Client: The target is a DUF3168 domain-containing protein from Microbacteriaceae: MPGVELASVDELVYGFLSARVPVPVRTVVPASRPASFVRAWRTGGTTLNRVLDEPIVTVQAWASTAAEAEEIARLCHFAFLNEYTAMPLVRGVETVAGPYSDPDPDSQSPRYSLSVRMRVRAG

The starting nanobody is: QVQLQESGGGLVQAGGSLRLSCAASGSISGIFAIGWYRQAPGKQRELVAVIVGTTILYADSVKGRFTISRDNAKNTVYLQMDSLRPEDTAVYYCNAMSDDPNTRAYWGQGTQVTVSS

Computed backbone of the complex, before any changes:
Amino acid sequence: MPGVELASVDELVYGFLSARVPVPVRTVVPASRPASFVRAWRTGGTTLNRVLDEPIVTVQAWASTAAEAEEIARLCHFAFLNEYTAMPLVRGVETVAGPYSDPDPDSQSPRYSLSVRMRVRAG
Amino acid sequence: QVQLQESGGGLVQAGGSLRLSCAASGSISGIFAIGWYRQAPGKQRELVAVIVGTTILYADSVKGRFTISRDNAKNTVYLQMDSLRPEDTAVYYCNAMSDDPNTRAYWGQGTQVTVSS
């Protein structure tokens, strides 16, 4: 197992999105929220064996308006579908849920969500 | 298909300004986002500024110094770069993002910007 480990999906996605969307990217909702930001984290998927993983990643785009949130979410979705090869060991991406309106239930802050399934192969 | 042609790069002293242009031609009706990336030697390509729908977004490193704008009559996107710093030295690429069923990214050939101290 040394030298051949599946990378943390959250770390891969953080680095990937941070280079491709011009808003802060986080894995949790920060206590001091920026006006616009993206939350992205693994929410599921199947680890098929020690070299194959198929994580499901959820992305939430938070913004001051619903239109801005949708547009940020579309940018994230596009990045996954077209540029996933920039993430080490990621062999494919498919949409589980495309961008949809998902206001935060506690604050009613404008938010759009999407989810993708990634195929990750360590060897 | 979409063709992108960048222009306006060059050598400039720190504190100076440049204006980059990206002329788009071809089947541009499906483009939902257009913007600028840059790549410095030995670094990964990074987003600088993008127009997505009606929203304009800037990387934190360029906010307040760079302005992206669009002239729809000429199908041209501009990047006005003010208060340039040596760390802005890079090849600047125009990028367009299509909303067609197969989702496509289109890239220009790039234009060099060099900022001397």

Consultant: All structures and binding effects here are computed, not measured, and may be mistaken.

Client: How is predicted binding affected by V50T?

Consultant: Negatively. The binder's V50, in CDR2, just grazes the target's P22 and L75. Threonine is similar in size but swaps a methyl for a hydroxyl, which probably suits those nonpolar neighbours less well. The variant has no reliable bound model to confirm that.

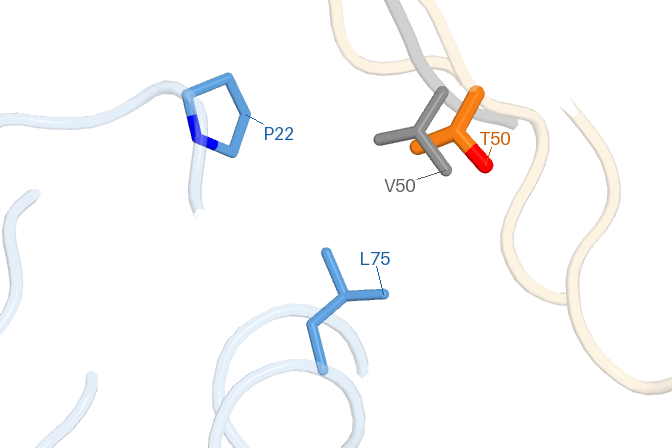
V50T beside target P22 and L75, with the old side chain gray, the new one orange and target residues blue. Dashes in these pictures mark polar contacts in a single prediction; the discussion ignores those that don't recur across predictions.

Client: Should L57H+R104V be considered a gain-of-binding variant?

Consultant: No, it is predicted to lose binding heavily. In the parent sequence, L57 in CDR2 rests against target P22, while R104 in CDR3 brushes target F78 and N82. Histidine may be too polar a partner for the proline, but the variant's placement is uncertain and either edit could be responsible.

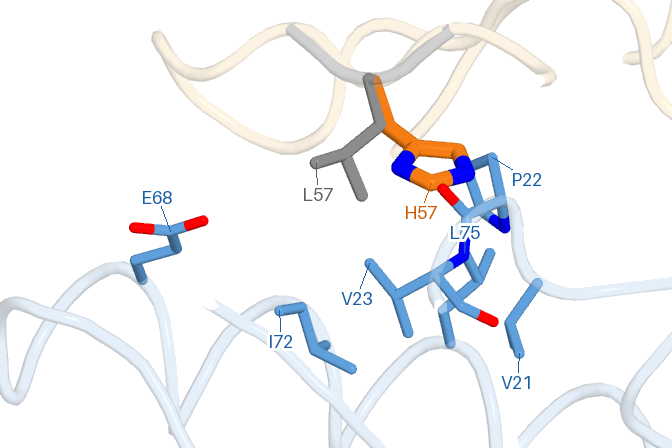
L57H laid onto the parent's pose, near target V21, P22, V23 and I72.

Client: Does P101G weaken or strengthen binding to the target?

Consultant: It strengthens predicted binding, so P101G enters the parent sequence. Neither residue at this CDR3 position touches the target consistently, and the framework's L47 even loses its backbone hydrogen bond to target A19 and its contact with R20. The contacts don't explain the gain, though glycine might let the loop relax.

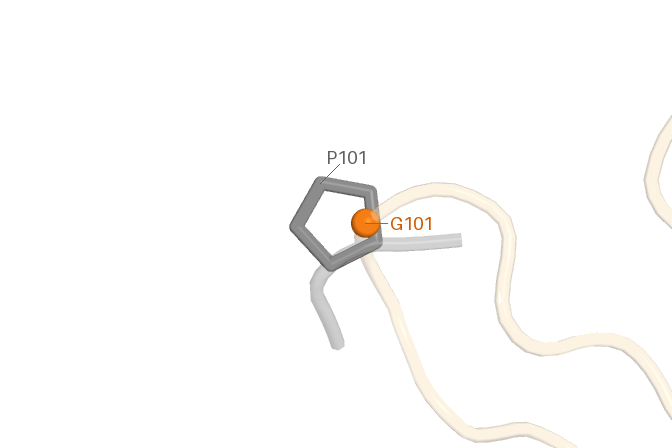
P101G, with no target residue near enough to draw.

Client: How does T55Y+L57Q+R104Q alter the way the binder recognises the target?

Consultant: Predicted recognition worsens greatly, leaving no dependable pose. The parent's T55, in CDR2, lies against target E68 and E71 and hydrogen-bonds to E71. Tyrosine may crowd that spot, and glutamine at 57 would bring a polar group to target P22, but the three edits can't be separated.

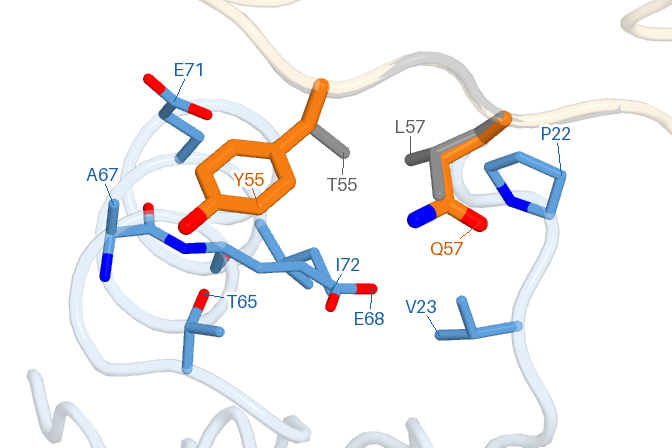
T55Y and L57Q laid onto the parent's pose, near target P22, E68, E71 and I72.

Client: Tag G53Q+Y58F+R104M as better, worse or a tie.

Consultant: Worse, by a wide predicted margin. The original residues only skim the target: G53 at E71, Y58 at P22, and R104 at F78 and N82. Such light contacts explain little, and the variant can't be placed with confidence.

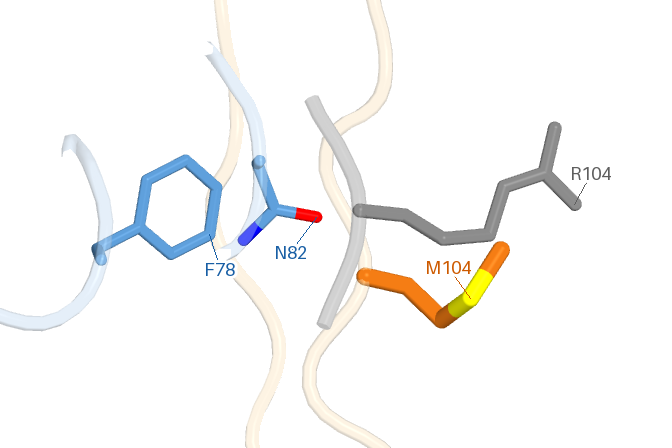
R104M beside target F78 and N82.

Client: True or false: F32P+T103S+A105T would boost affinity for the target.

Consultant: False; predicted affinity drops steeply. Binder F32 in CDR1, with T103 and A105 in CDR3, gathers around target F78, and F32 also meets R74. No trustworthy complex emerges, but changing all three plausibly disrupts the packing around that aromatic ring.

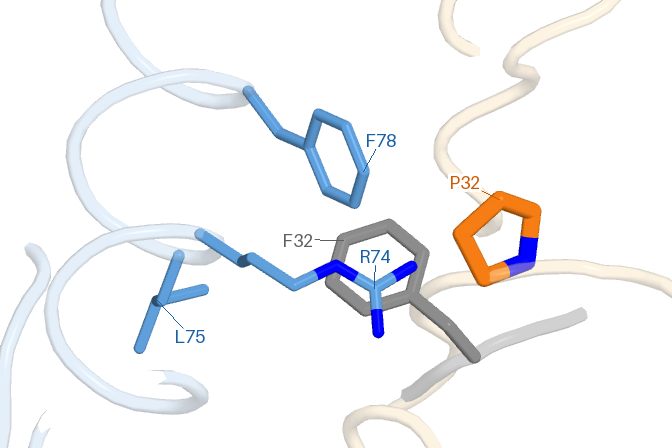
F32P beside target R74, L75 and F78.

Client: How is binding affected by T55R?

Consultant: Very negatively, according to the prediction, and without a clear pose. Arginine might seem a natural partner for target E68 and E71, but threonine already fits against them and hydrogen-bonds to E71. Opposite charge apparently can't make up for that fit.

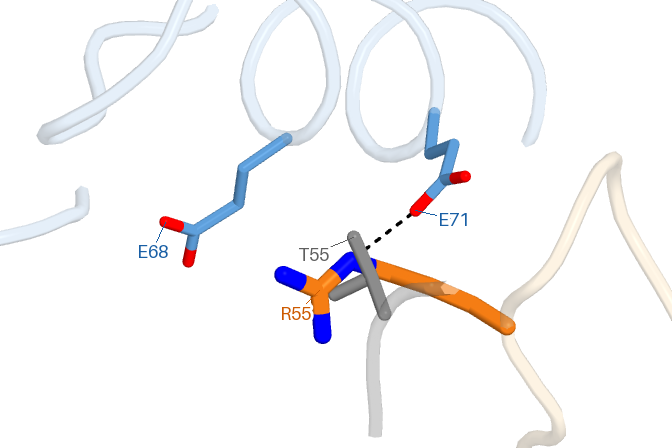
T55R beside target E68 and E71.

Client: Does T55L+L57F+T103S count as a gain-of-binding variant?

Consultant: Yes, it shows a large predicted gain and becomes the parent sequence. Binder L55 gives up threonine's side-chain hydrogen bond but keeps the backbone bond to target E71 and reaches I72 and L75. Binder F57 extends across target R20, V21 and P22, while S103 only grazes H77 and L81. Broader nonpolar coverage is the likely benefit.

The pose also shifts. Binder A33 and Y37 now meet target F78, and Y37 hydrogen-bonds to N82, while binder F32, L47 and M97 let go of target F78, P22 and L75, respectively.

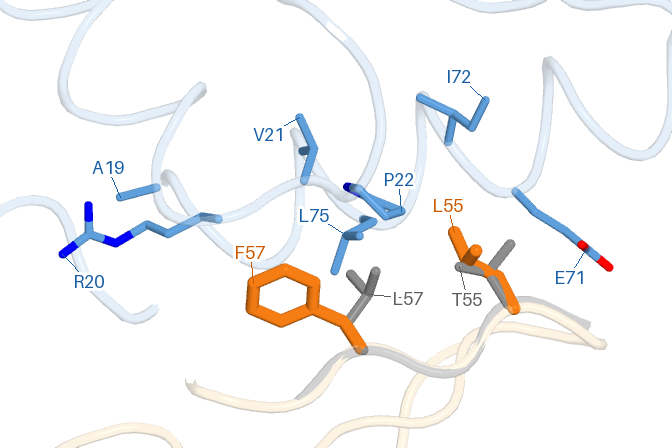
T55L and L57F near target R20, V21, P22, E71, I72 and L75, with the old binder laid onto the new pose.

Client: Does G53R+A105P strengthen or weaken binding?

Consultant: It weakens modelled binding. The parent's G53 and A105 lightly touch target E71 and N82, but the variant docks differently: R53 forms salt bridges with target E5 and E11, and P105 leans on R26. The move suggests the edited loops fit the original site poorly.

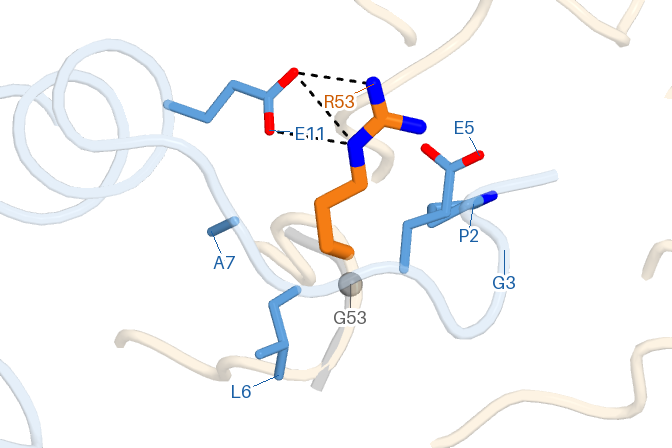
G53R near target E5, L6, A7 and E11, with the old binder laid onto the new pose.

Client: What does L55N+F57Y+M97K do to recognition?

Consultant: Recognition is predicted to worsen sharply, in a different pose. Binder N55 hydrogen-bonds to target E71 but lacks leucine's reach to I72 and L75. Binder Y57 leaves target R20 and V21 for E68, E71 and I72, and K97 keeps F78 but loses L81. All three edits add polarity, which probably costs nonpolar packing.

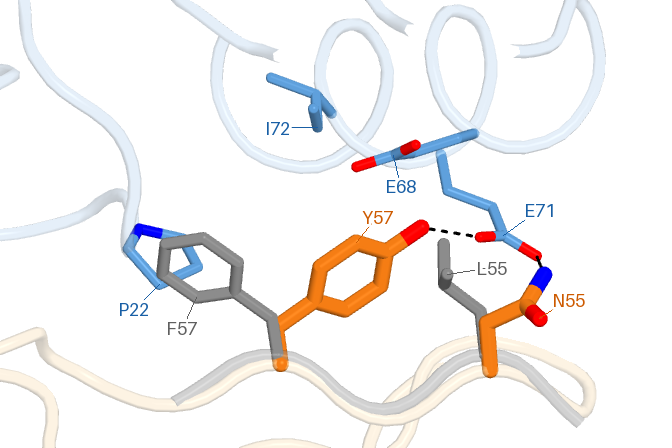
L55N and F57Y near target P22, E68, E71 and I72, with the old binder laid onto the new pose.

Client: Is L55T+F57L better, worse or a tie?

Consultant: Much worse in the prediction. Binder T55 regains its side-chain bond to target E71 but loses I72 and L75, L57 retreats to P22 alone, and the earlier contacts around F78 return. Because S103 stays, this reversal shows that L55 and F57 matter as a pair, without telling us which matters more.

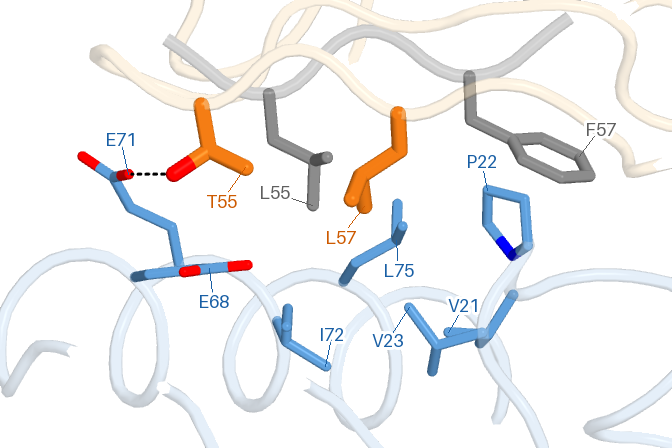
L55T and F57L near target V21, P22, E68, E71, I72 and L75.

Client: True or false: G53D would raise affinity.

Consultant: False; computed affinity falls a long way. Where glycine hardly meets target E71, aspartate presses a negative charge against it. It also forms a salt bridge with target R74, but repulsion or crowding seems to outweigh that.

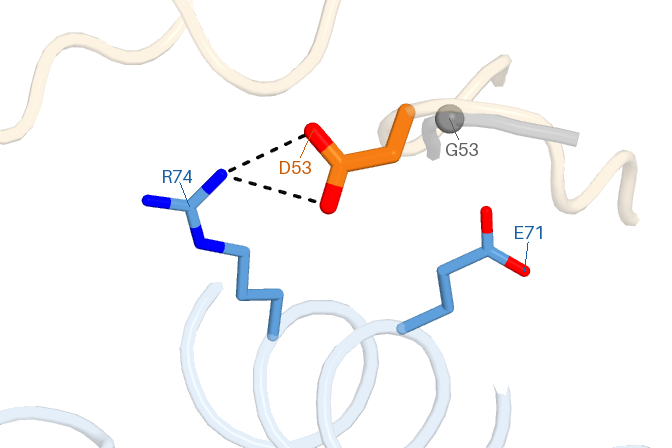
G53D beside target E71 and R74.

Client: How does V50M+G53R affect binding?

Consultant: Negatively, with a large predicted loss and no settled pose. In the current parent sequence, V50 sits against target F78 and G53 lies near E71. Both replacements are longer and may not fit, though neither is isolated here.

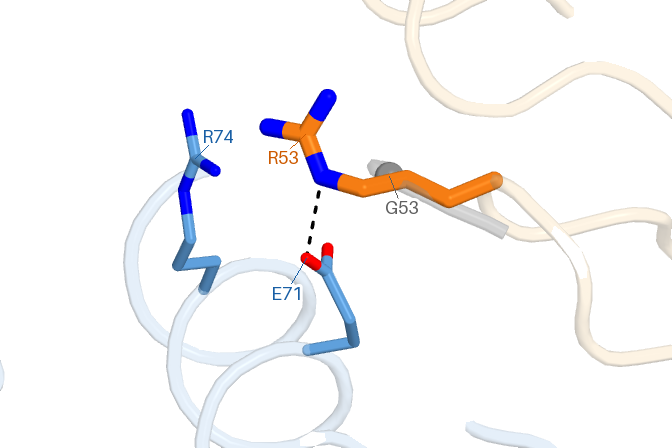
G53R beside target E71 and R74.

Client: Is A33N+L55Y+N95H a gain-of-binding variant?

Consultant: No, it is expected to lose much of its binding. The edits disturb binder A33 against target F78, L55 against E71, I72 and L75, and the hydrogen bond from N95 to target N82. Each adds bulk, so crowding is plausible, but there is no reliable structure to check.

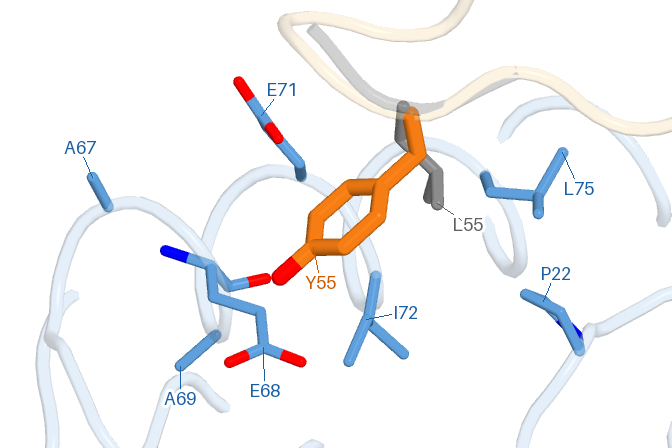
L55Y laid onto the parent's pose, near target E68, E71, I72 and L75.

Client: Does F32M+V50T+L55R weaken or strengthen binding?

Consultant: It weakens predicted binding severely, and the binder's position becomes uncertain. The parent's F32 contacts target R74, V50 contacts F78, and L55 covers I72 and L75. A hydroxyl at 50 and a charge at 55 probably suit these nonpolar partners badly, and losing the ring at 32 may contribute.

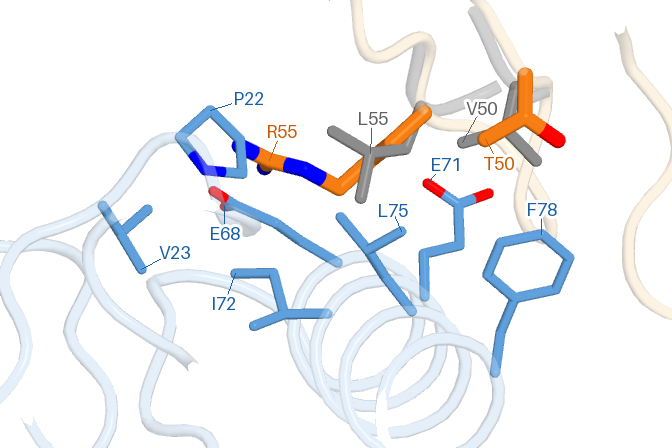
V50T and L55R laid onto the parent's pose, near target E71, I72, L75 and F78.

Client: How does S103P change recognition of the target?

Consultant: Modelled recognition gets far worse. Proline sits more closely against target H77 and L81 than serine does, but binder L55 loses target L75, and F57 trades P22 for A19. A stiffer CDR3 may buy local contact at the expense of more valuable CDR2 packing.

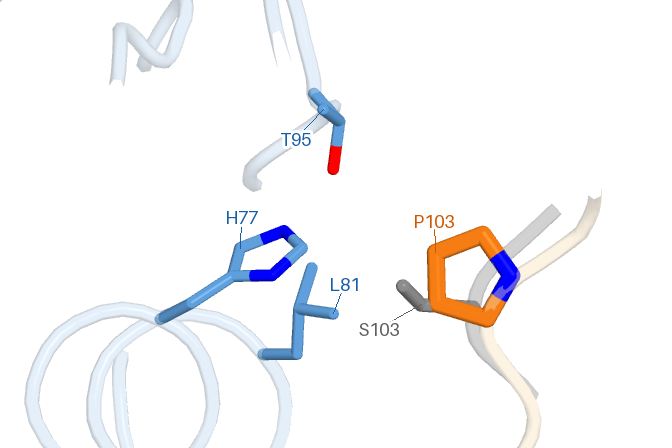
S103P beside target H77, L81 and T95.

Client: Which tag fits G53K: better, worse or tie?

Consultant: Worse, with a large computed loss and a different pose. Glycine's faint contact with target E71 gives way to a positive charge near target R74. With both target residues nearby, either charge at binder position 53 seems to find a neighbour that repels it.

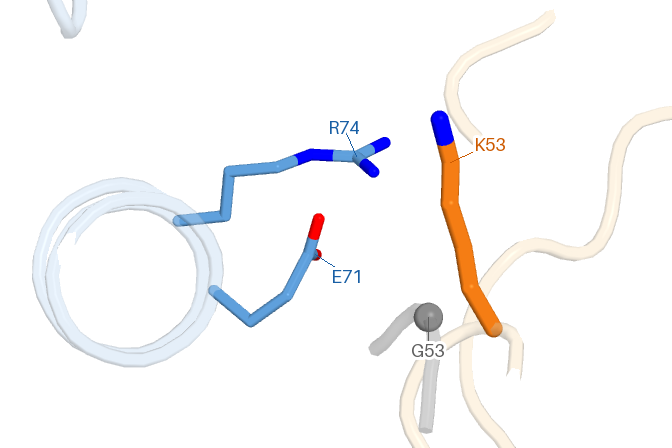
G53K beside target E71 and R74.

Client: True or false: F32L+V50N would increase affinity.

Consultant: False; expected affinity goes down sharply, with no convincing pose. The edits remove the binder's aromatic ring beside target R74 and put an amide where valine meets F78. Every variant that replaces V50 has fared worse, although only V50T tests the position alone.

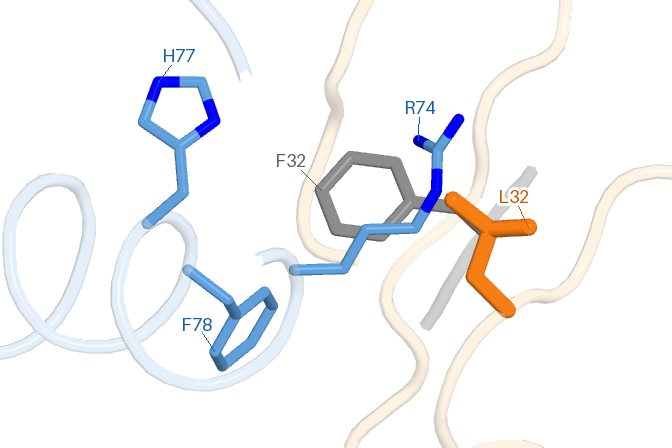
F32L beside target R74, H77 and F78.

Client: How is binding affected by V52G+G53S?

Consultant: Positively, in the prediction, so both edits join the parent sequence. Binder position 52 gives up valine's packing against target E71, R74 and L75, while S53 turns a glancing contact with E71 into a backbone hydrogen bond.

The pose shifts: binder F32 gains target L75 and F78, and L47 regains R20, while binder A33 and Y37 leave F78 and Y37 loses its bond to N82. Removing valine may make room for serine and F32, but neither edit can be credited alone.

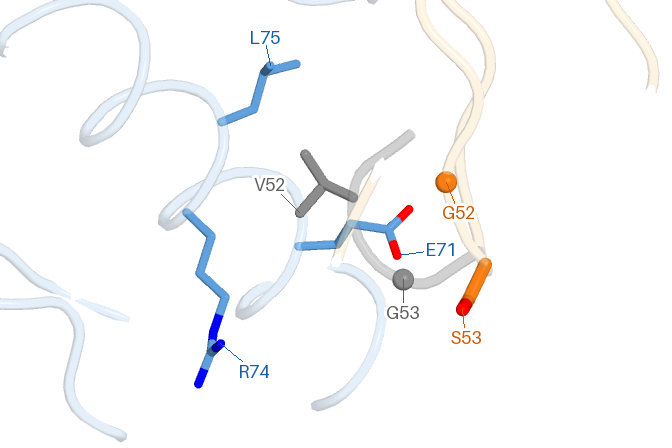
V52G and G53S beside target E71, R74 and L75.

Client: Which design is best overall?

Consultant: The one carrying V52G+G53S+T55L+L57F+P101G+T103S. It is predicted to bind far better than the starting nanobody, with a confidently modelled interface.

Its sequence is: QVQLQESGGGLVQAGGSLRLSCAASGSISGIFAIGWYRQAPGKQRELVAVIGSTLIFYADSVKGRFTISRDNAKNTVYLQMDSLRPEDTAVYYCNAMSDDGNSRAYWGQGTQVTVSS

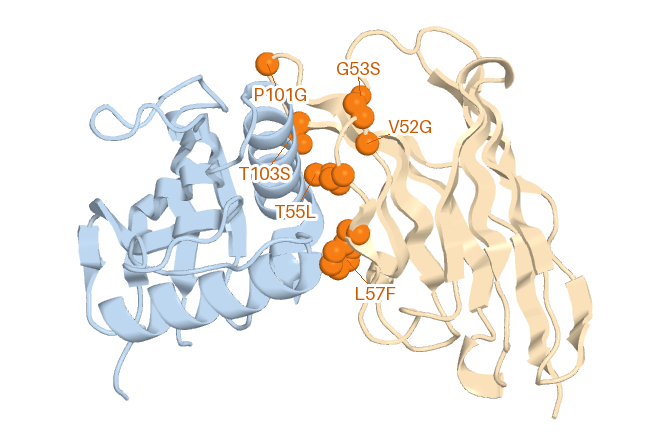
The final complex, with the target pale blue, the binder pale orange and side chains that differ from the start as orange spheres.

Client: What does this target want from a binder?

Consultant: The predictions favor a CDR2 that combines hydrogen bonding with nonpolar coverage. Binder S53, T54 and L55 make backbone hydrogen bonds to target E71, leucine at 55 covers I72 and L75 on the same helix, and phenylalanine at 57 lies along target A19 to P22. Small, uncharged residues at binder 52 and 53 do well together.

Target F78 is surrounded by the binder's nonpolar F32, M97 and A105. Polar residues add hydrogen bonds nearby: binder D99 to target R74 and H77, S103 to N82, and Y37 to E83. Glycine is preferred to proline at binder 101, despite making no steady contact.

The predictions disfavor either charge at binder 53, arginine at 55, threonine in place of valine at 50, and proline at 103. Polar replacements at 57 also look unpromising, although that evidence comes only from combined edits.